# Recognition of KAT6B by a nanobody

The target was the double PHD finger region of human histone acetyltransferase KAT6B, a zinc-binding module that reads histone tails.

Target sequence: GSHMDPIPICSFCLGTKESNREKKPEELLSCADCGSSGHPSCLKFCPELTTNVKALRWQCIECKTCSACRVQGRNADNMLFCDSCDRGFHMECCDPPLSRMPKGMWICQVCRPKKK

Starting nanobody: EVQLVESGGGLVQPGGSLRLSCAASGFTISSDTMAWFRQAPGKEREGVSGINPDSGVTYYADSVKGRFTISSDNAKNTVYLQMNSLRPEDTAVYYCARGGRPLFNPLLARFYKYWGKGTLVTVSS

Folding the sequences together gives this model.
Amino acid sequence: GSHMDPIPICSFCLGTKESNREKKPEELLSCADCGSSGHPSCLKFCPELTTNVKALRWQCIECKTCSACRVQGRNADNMLFCDSCDRGFHMECCDPPLSRMPKGMWICQVCRPKKK
Amino acid sequence: EVQLVESGGGLVQPGGSLRLSCAASGFTISSDTMAWFRQAPGKEREGVSGINPDSGVTYYADSVKGRFTISSDNAKNTVYLQMNSLRPEDTAVYYCARGGRPLFNPLLARFYKYWGKGTLVTVSS
Repeated sequence: GSHMDPIPICSFCLGTKESNREKKPEELLSCADCGSSGHPSCLKFCPELTTNVKALRWQCIECKTCSACRVQGRNADNMLFCDSCDRGFHMECCDPPLSRMPKGMWICQVCRPKKK
Repeated sequence: EVQLVESGGGLVQPGGSLRLSCAASGFTISSDTMAWFRQAPGKEREGVSGINPDSGVTYYADSVKGRFTISSDNAKNTVYLQMNSLRPEDTAVYYCARGGRPLFNPLLARFYKYWGKGTLVTVSS
């Protein structure tokens, strides 16, 4: 589908790649759909998450679709975001399906090791 | 437990002003976006204004730009909405909301997890 070009300004601090909130250079992460951008520090992404997100077609929270069913659905408050890759999953689309929001860190089925 | 309590609603004539307050408890106002939404009878809840208290960046729906001002007082753990030049179409229940994650478009209600009970604003002659 179509997408907007990356916006070269952080939506959260209004800085560029040359100046984050600490006045230090920090490359922006940009939504593949709407082009909205933020510094990883403003998004509260740790370095490991940032590295993994850069390797993916990343969607911001507003554009995020479920990685299993590929739609946003009506109930966005039931969507989980993986702490390793930021993929979104509806609770019912998790493997195994979840009936409650996890407390703390959650790692999606794509990022978990699989064993035969 | 996270709670958001709105106050300051009431009956006001067109052209009048009101200041709404949202007192937060169970958390400290943080870098997460705080916002005001409203819902008129028979209509969907719509975004009015948002603020990132850490950076001070604010957002406004087009229908309220120039008339409404969002602000925060971190010492009082409170977010405000100053509403000037009120119109009958501003009549609604106004809700304070706290986002669970940083939002690029803070006026989309579906992405807010924490809500107050609302305060009624009636603009009528």

The target site combined nonpolar residues, including F12, L43, W58, I61 and F81, with the charged R21, K44, E62 and D86. The nanobody approached it with three loops, CDR1, CDR2 and CDR3. Numbering is sequential along each chain and follows no antibody scheme.

Each round mutated the best design so far, called the reference. All structures, gains, losses and neutral results were computed, not measured.

## 1. G99A

Binder G99, at the start of CDR3, had no lasting contact with the target. Alanine brought a predicted gain and entered the reference. It made no stable contact either, and binder R101 lost its packing against target F81. The contacts did not explain the gain, though alanine may have restricted the loop's flexibility.

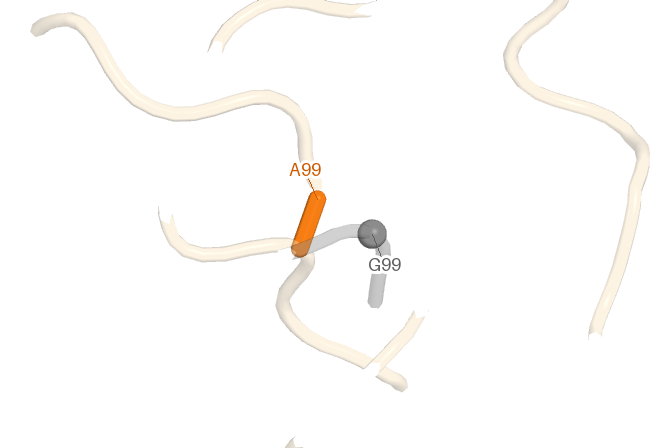
G99A, with the old side chain gray and the new one orange; target residues, blue in other close-ups, are too distant to appear. Dashes in these pictures mark polar contacts in a single prediction; a bond that most other predictions lack is treated as absent in the text.

## 2. F104L

The ring of binder F104, in CDR3, lay among target S11, F12, S36, S37, L43, W58 and C60. Replacing it with leucine caused a predicted loss, so F104 stayed. The variant could not be placed reliably. Leucine is hydrophobic but smaller and not flat, and probably filled this pocket less well.

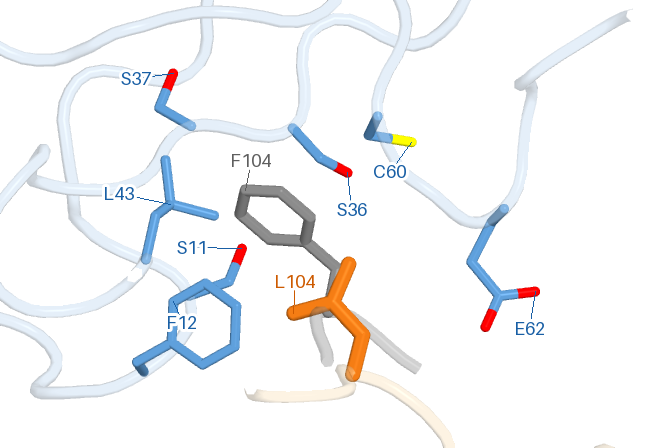
F104L among target S11, F12, S36, S37, L43, C60 and E62.

## 3. P102G

In the same loop, P102 rested against target F12, L43 and K44. A large predicted loss followed the change to glycine, which was dropped. No dependable binding geometry emerged. Glycine removes both proline's nonpolar ring and its backbone restraint, and either could have mattered.

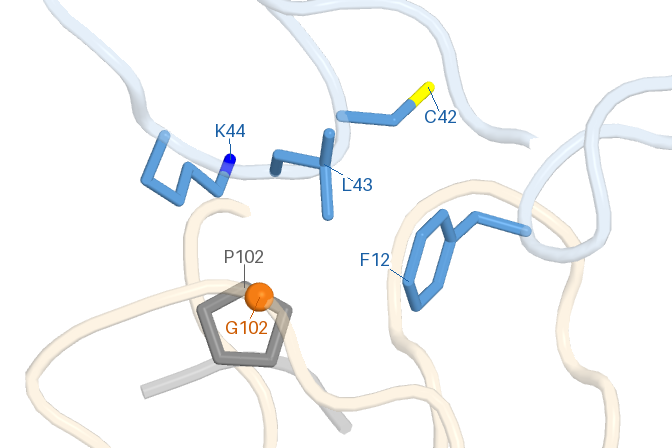
P102G beside target F12, C42, L43 and K44.

## 4. R101Y/F104M

Two CDR3 residues changed together: R101, which lay against target I61 and formed a salt bridge with D86, and F104, which occupied the pocket lined by target F12 and W58. The pair was rejected with a large predicted loss, and its pose was uncertain. Removing the charge or the phenyl ring could have been responsible, but this round did not separate them.

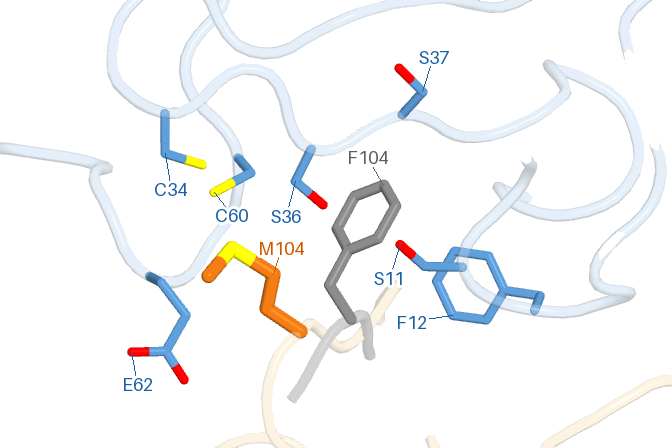
F104M with target S11, F12, C34, S36, S37, C60 and E62.

## 5. L103V

Binder L103, in CDR3, leaned on target I61. Shortening it to valine produced a large predicted loss, and leucine was retained. With no trustworthy model of the complex, the cause remained conjectural: valine has less reach, and its branch next to the backbone may have disturbed the loop.

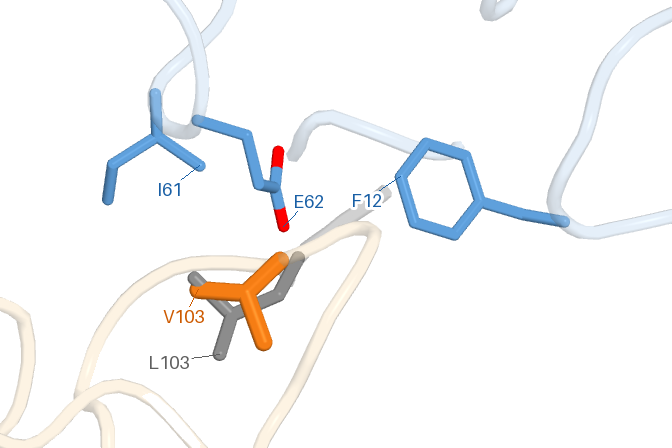
L103V near target F12, I61 and E62.

## 6. R101Y/F104W

Tyrosine again replaced the binder arginine that paired with target D86, while the ring beside target F12 and W58 was enlarged to tryptophan. The result was a large predicted loss, leaving the reference unchanged. The variant had no well-defined pose. Tryptophan might have crowded the pocket, but the missing salt bridge was an equally plausible cause.

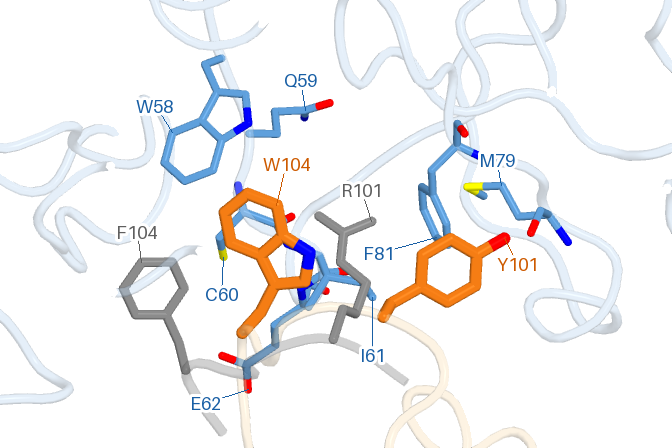
R101Y/F104W laid onto the earlier design's pose, with target W58, C60, I61, E62 and F81 among the residues shown.

## 7. Y59T/L103T

Threonine replaced both Y59 in CDR2, which grazed target S11, and L103 in CDR3, which contacted target I61. This variant suffered a large predicted loss and was set aside. Its placement was unresolved. Threonine is short and branched like valine, so the result fitted a need for leucine's shape at 103, although Y59T could have contributed.

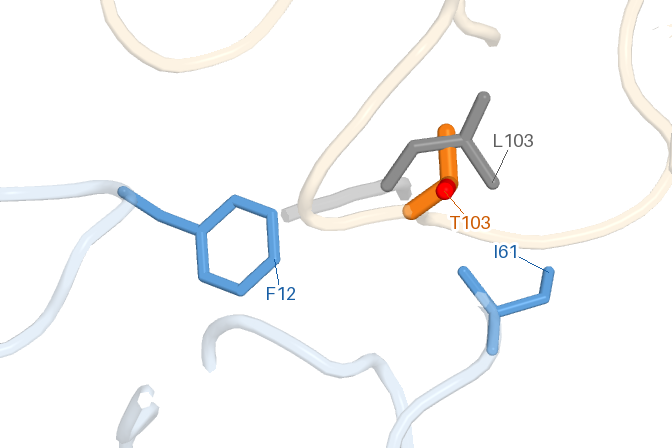
L103T beside target F12 and I61.

## 8. S31D

In CDR1, S31 made only glancing contact with target K44. Aspartate left the prediction essentially unchanged and was not adopted. D31 also merely brushed the lysine, suggesting that the opposite charges were too loosely associated to help.

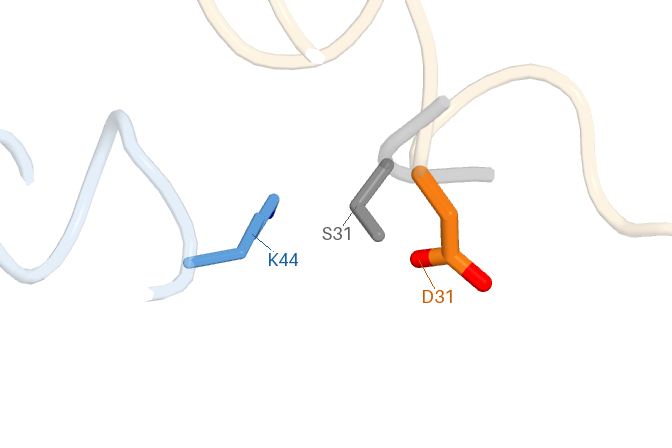
S31D next to target K44.

## 9. R101Y

Binder R101, the partner of target I61 and D86, was now mutated alone. Tyrosine gave a large predicted loss and was discarded. No reliable pose was found, but a neutral ring cannot form a salt bridge with aspartate, which was the likely cost. Because this mutation was so damaging by itself, rounds 4 and 6 said little about methionine or tryptophan at 104.

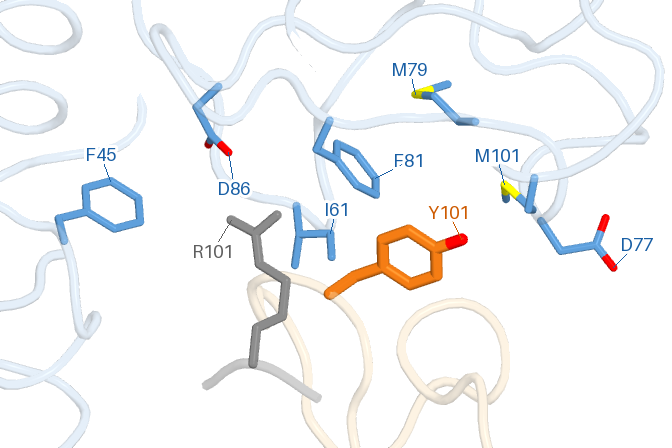
R101Y laid onto the earlier design's pose, amid target F45, I61, D77, M79, F81, D86 and M101.

## 10. V57L

V57 of CDR2 lightly touched target S11 and F12. The predicted effect of leucine was neutral, and valine remained. L57 skimmed target S11 and L14, while binder D54 gained a backbone hydrogen bond to target R21. The extra carbon apparently found little surface to bury.

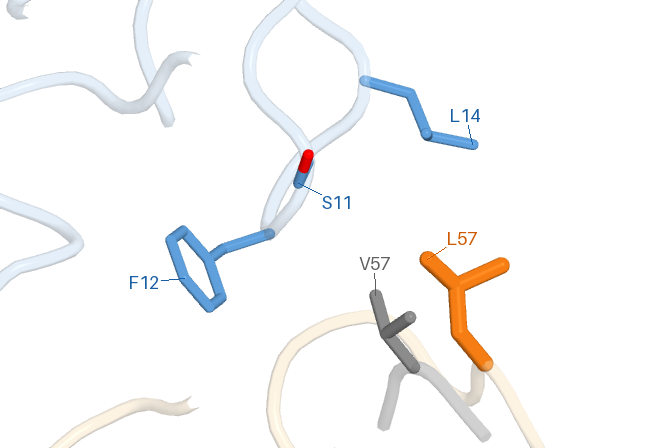
V57L near target S11, F12 and L14.

## 11. L108E/F111Y

Further along CDR3, L108 had no persistent target contact in the reference, whereas F111 lay against target I61 and E62. Together the mutations led to a large predicted loss, and neither was kept. The complex could not be modelled with confidence. The new glutamate may have been repelled by target E62, or the added polarity may have unsettled the loop.

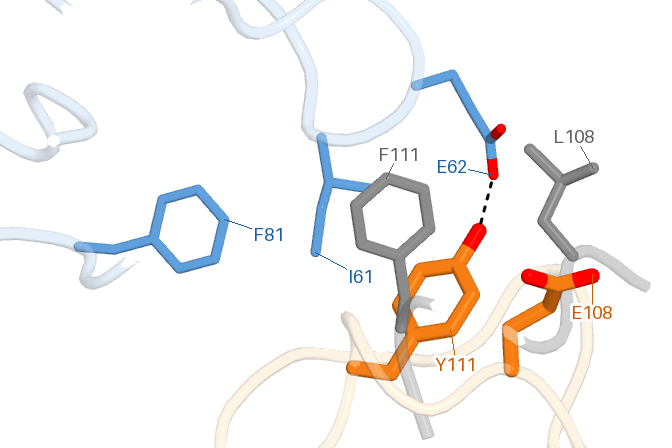
L108E/F111Y with target I61, E62 and F81.

## 12. G100E

Binder G100, near the base of CDR3, did not engage the target consistently. Glutamate yielded a predicted gain and joined G99A in the reference. E100 formed no lasting target contact, but its neighbour R101 regained packing against target F81. The benefit was probably indirect, perhaps through a less flexible loop.

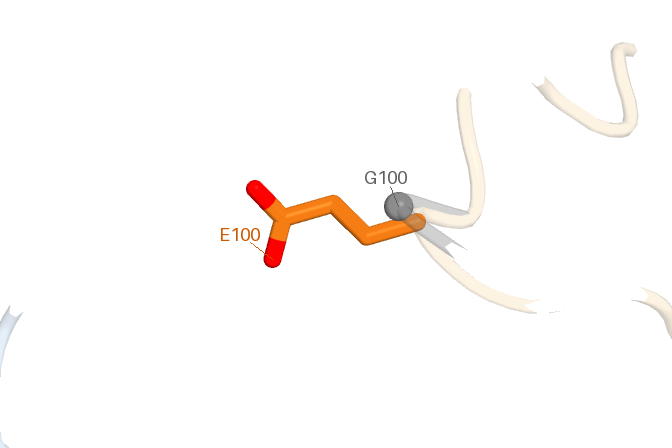
G100E, with no target residue near enough to be drawn.

## 13. F111Y

A hydroxyl was added to binder F111, whose ring covered target I61 and E62. The outcome was a predicted loss, so phenylalanine stayed. Y111 kept both contacts and even added a hydrogen bond to the backbone of target E62. That bond may not have repaid the cost of stripping water from the hydroxyl. The steeper loss in round 11 suggested that L108E had also done harm, although the references differed.

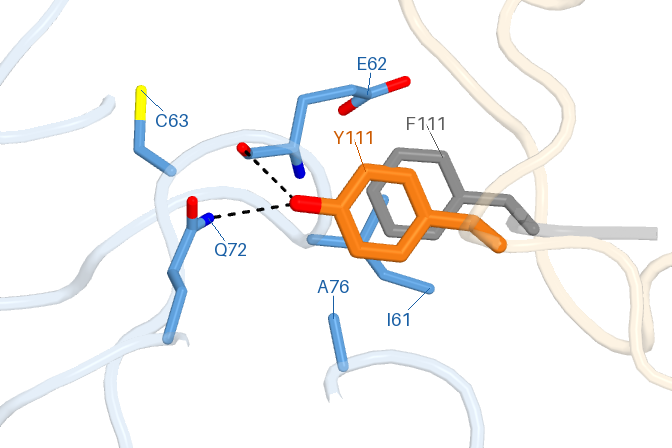
F111Y with target I61, E62, C63, Q72 and A76.

## 14. R110D

R110 of CDR3 was in marginal contact with target E62, Q72, A76 and D77. Reversing its charge incurred a large predicted loss, and the mutation was rejected. No convincing pose remained. Aspartate was probably repelled by target E62 and D77, since charges can interact without close packing.

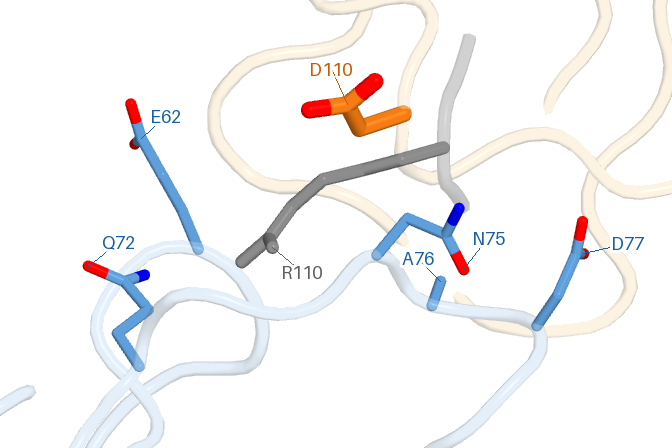
R110D near target E62, Q72, N75, A76 and D77.

## 15. S55I

In CDR2, S55 formed a hydrogen bond to the backbone of target F12. Isoleucine made no appreciable difference to the prediction and was not carried forward. It exchanged that bond for packing against target F12, R21 and C42, while binder F104 lost contact with target L43. These changes seemingly cancelled out.

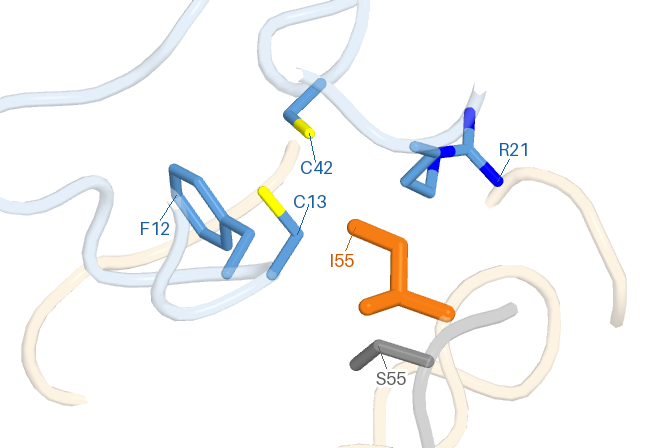
S55I among target F12, C13, R21 and C42.

## 16. Y59R/R110K

Binder Y59 sat at the edge of target S11, and binder R110 loosely bordered the patch containing target E62 and D77. Neither gain nor loss was predicted for the pair, and the reference stood. R59 had no regular target contact, while K110 grazed target A76 and D77. Unless the two mutations offset each other, positive charge at 110 appeared to matter more than arginine's shape.

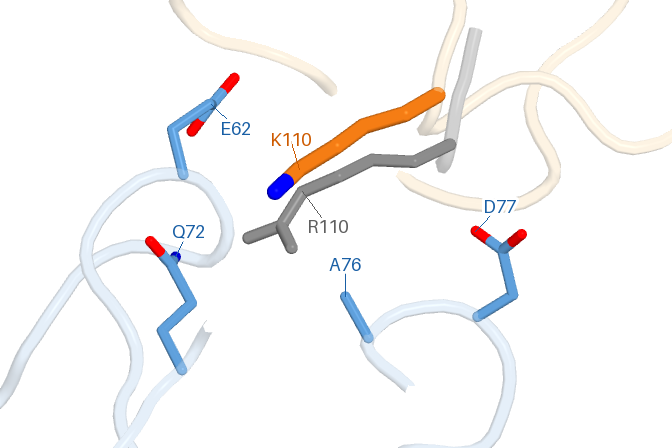
R110K near target E62, Q72, A76 and D77.

## 17. D32Y/N52Y

Tyrosines replaced D32 in CDR1, which had no sustained target contact in the reference, and N52 in CDR2, which just reached target F12 and R21. A large predicted gain made this variant the reference.

Y52 settled against target F12, whereas Y32 found no stable partner. Binder D54 gained a backbone hydrogen bond to target R21, and binder V57 and F104 gained packing against target C13 and G38, respectively. Binder L103 lost its packing with target I61, as did F104 with target L43. Better aromatic coverage of target F12 was a plausible explanation, but neither mutation was tested alone.

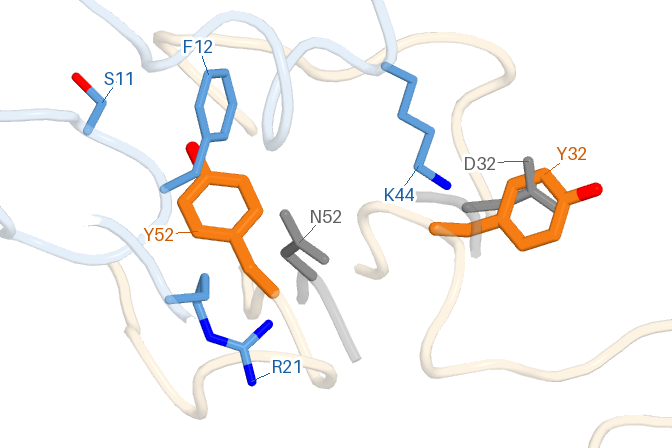
D32Y/N52Y with target S11, F12, R21 and K44.

## 18. F111I

Isoleucine replaced the CDR3 ring that lay across target I61 and E62. This registered as a predicted loss and was not retained. I111 packed only against target I61. Binder N105 gained packing with target E62 and binder R110 a hydrogen bond to its backbone, but binder S31 lost a backbone hydrogen bond to target K44. Taken with round 13, this suggested that position 111 suited a broad, wholly nonpolar ring.

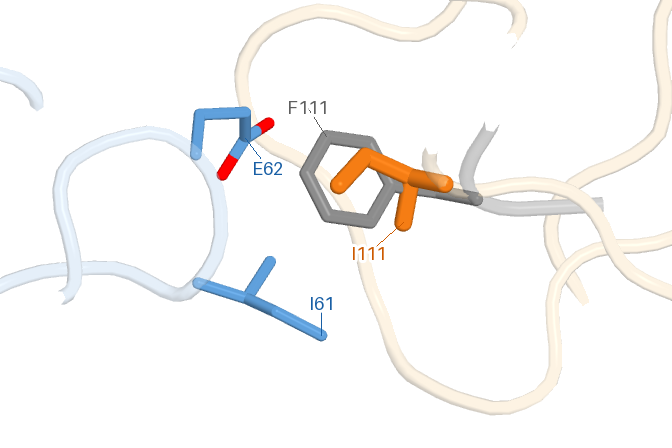
F111I beside target I61 and E62.

## The final design and the site's preferences

The best design was G99A/G100E/D32Y/N52Y, from round 17. It showed a large predicted gain over the start and had a confidently modelled interface.

Final nanobody: EVQLVESGGGLVQPGGSLRLSCAASGFTISSYTMAWFRQAPGKEREGVSGIYPDSGVTYYADSVKGRFTISSDNAKNTVYLQMNSLRPEDTAVYYCARAERPLFNPLLARFYKYWGKGTLVTVSS

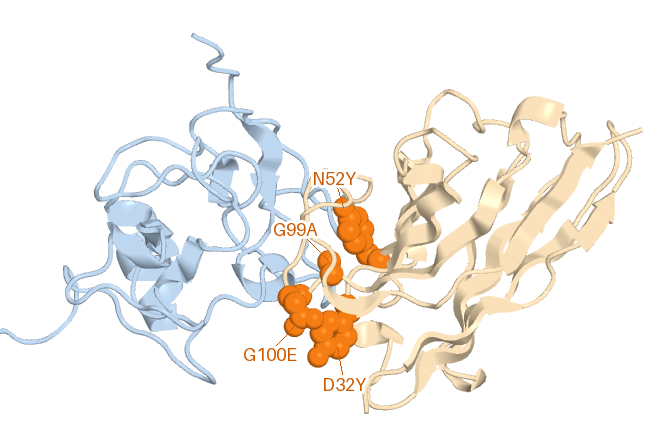
The final complex, with the target pale blue, the binder pale orange and side chains that differ from the start as orange spheres.

The predictions favored an interface centred on binder residues 101 to 104. Arginine at 101 paired with target D86 and lay against I61 and F81. Proline at 102 covered target F12 and L43, and phenylalanine at 104 filled the pocket lined by target F12, W58 and C60. Leucine was preferred at 103, possibly for loop shape, since its direct packing did not persist. The backbones of binder F104 and N105 formed hydrogen bonds with target E62.

Around this core, the predictions favored phenylalanine at binder position 111, a positive charge at 110, alanine and glutamate in place of the glycines at 99 and 100, and tyrosines at 32 and 52 taken together. Binder D54 supplied a salt bridge to target R21 but was never varied, while positions 31, 55 and 57 tolerated the replacements tried.

The changes to avoid were shrinking the side chains at 102 to 104, replacing R101 with a neutral ring, putting an acid at 110 or possibly 108, and making 111 more polar or nonaromatic. An added contact did not guarantee a predicted gain, and some gains came from residues with no lasting target contact at all.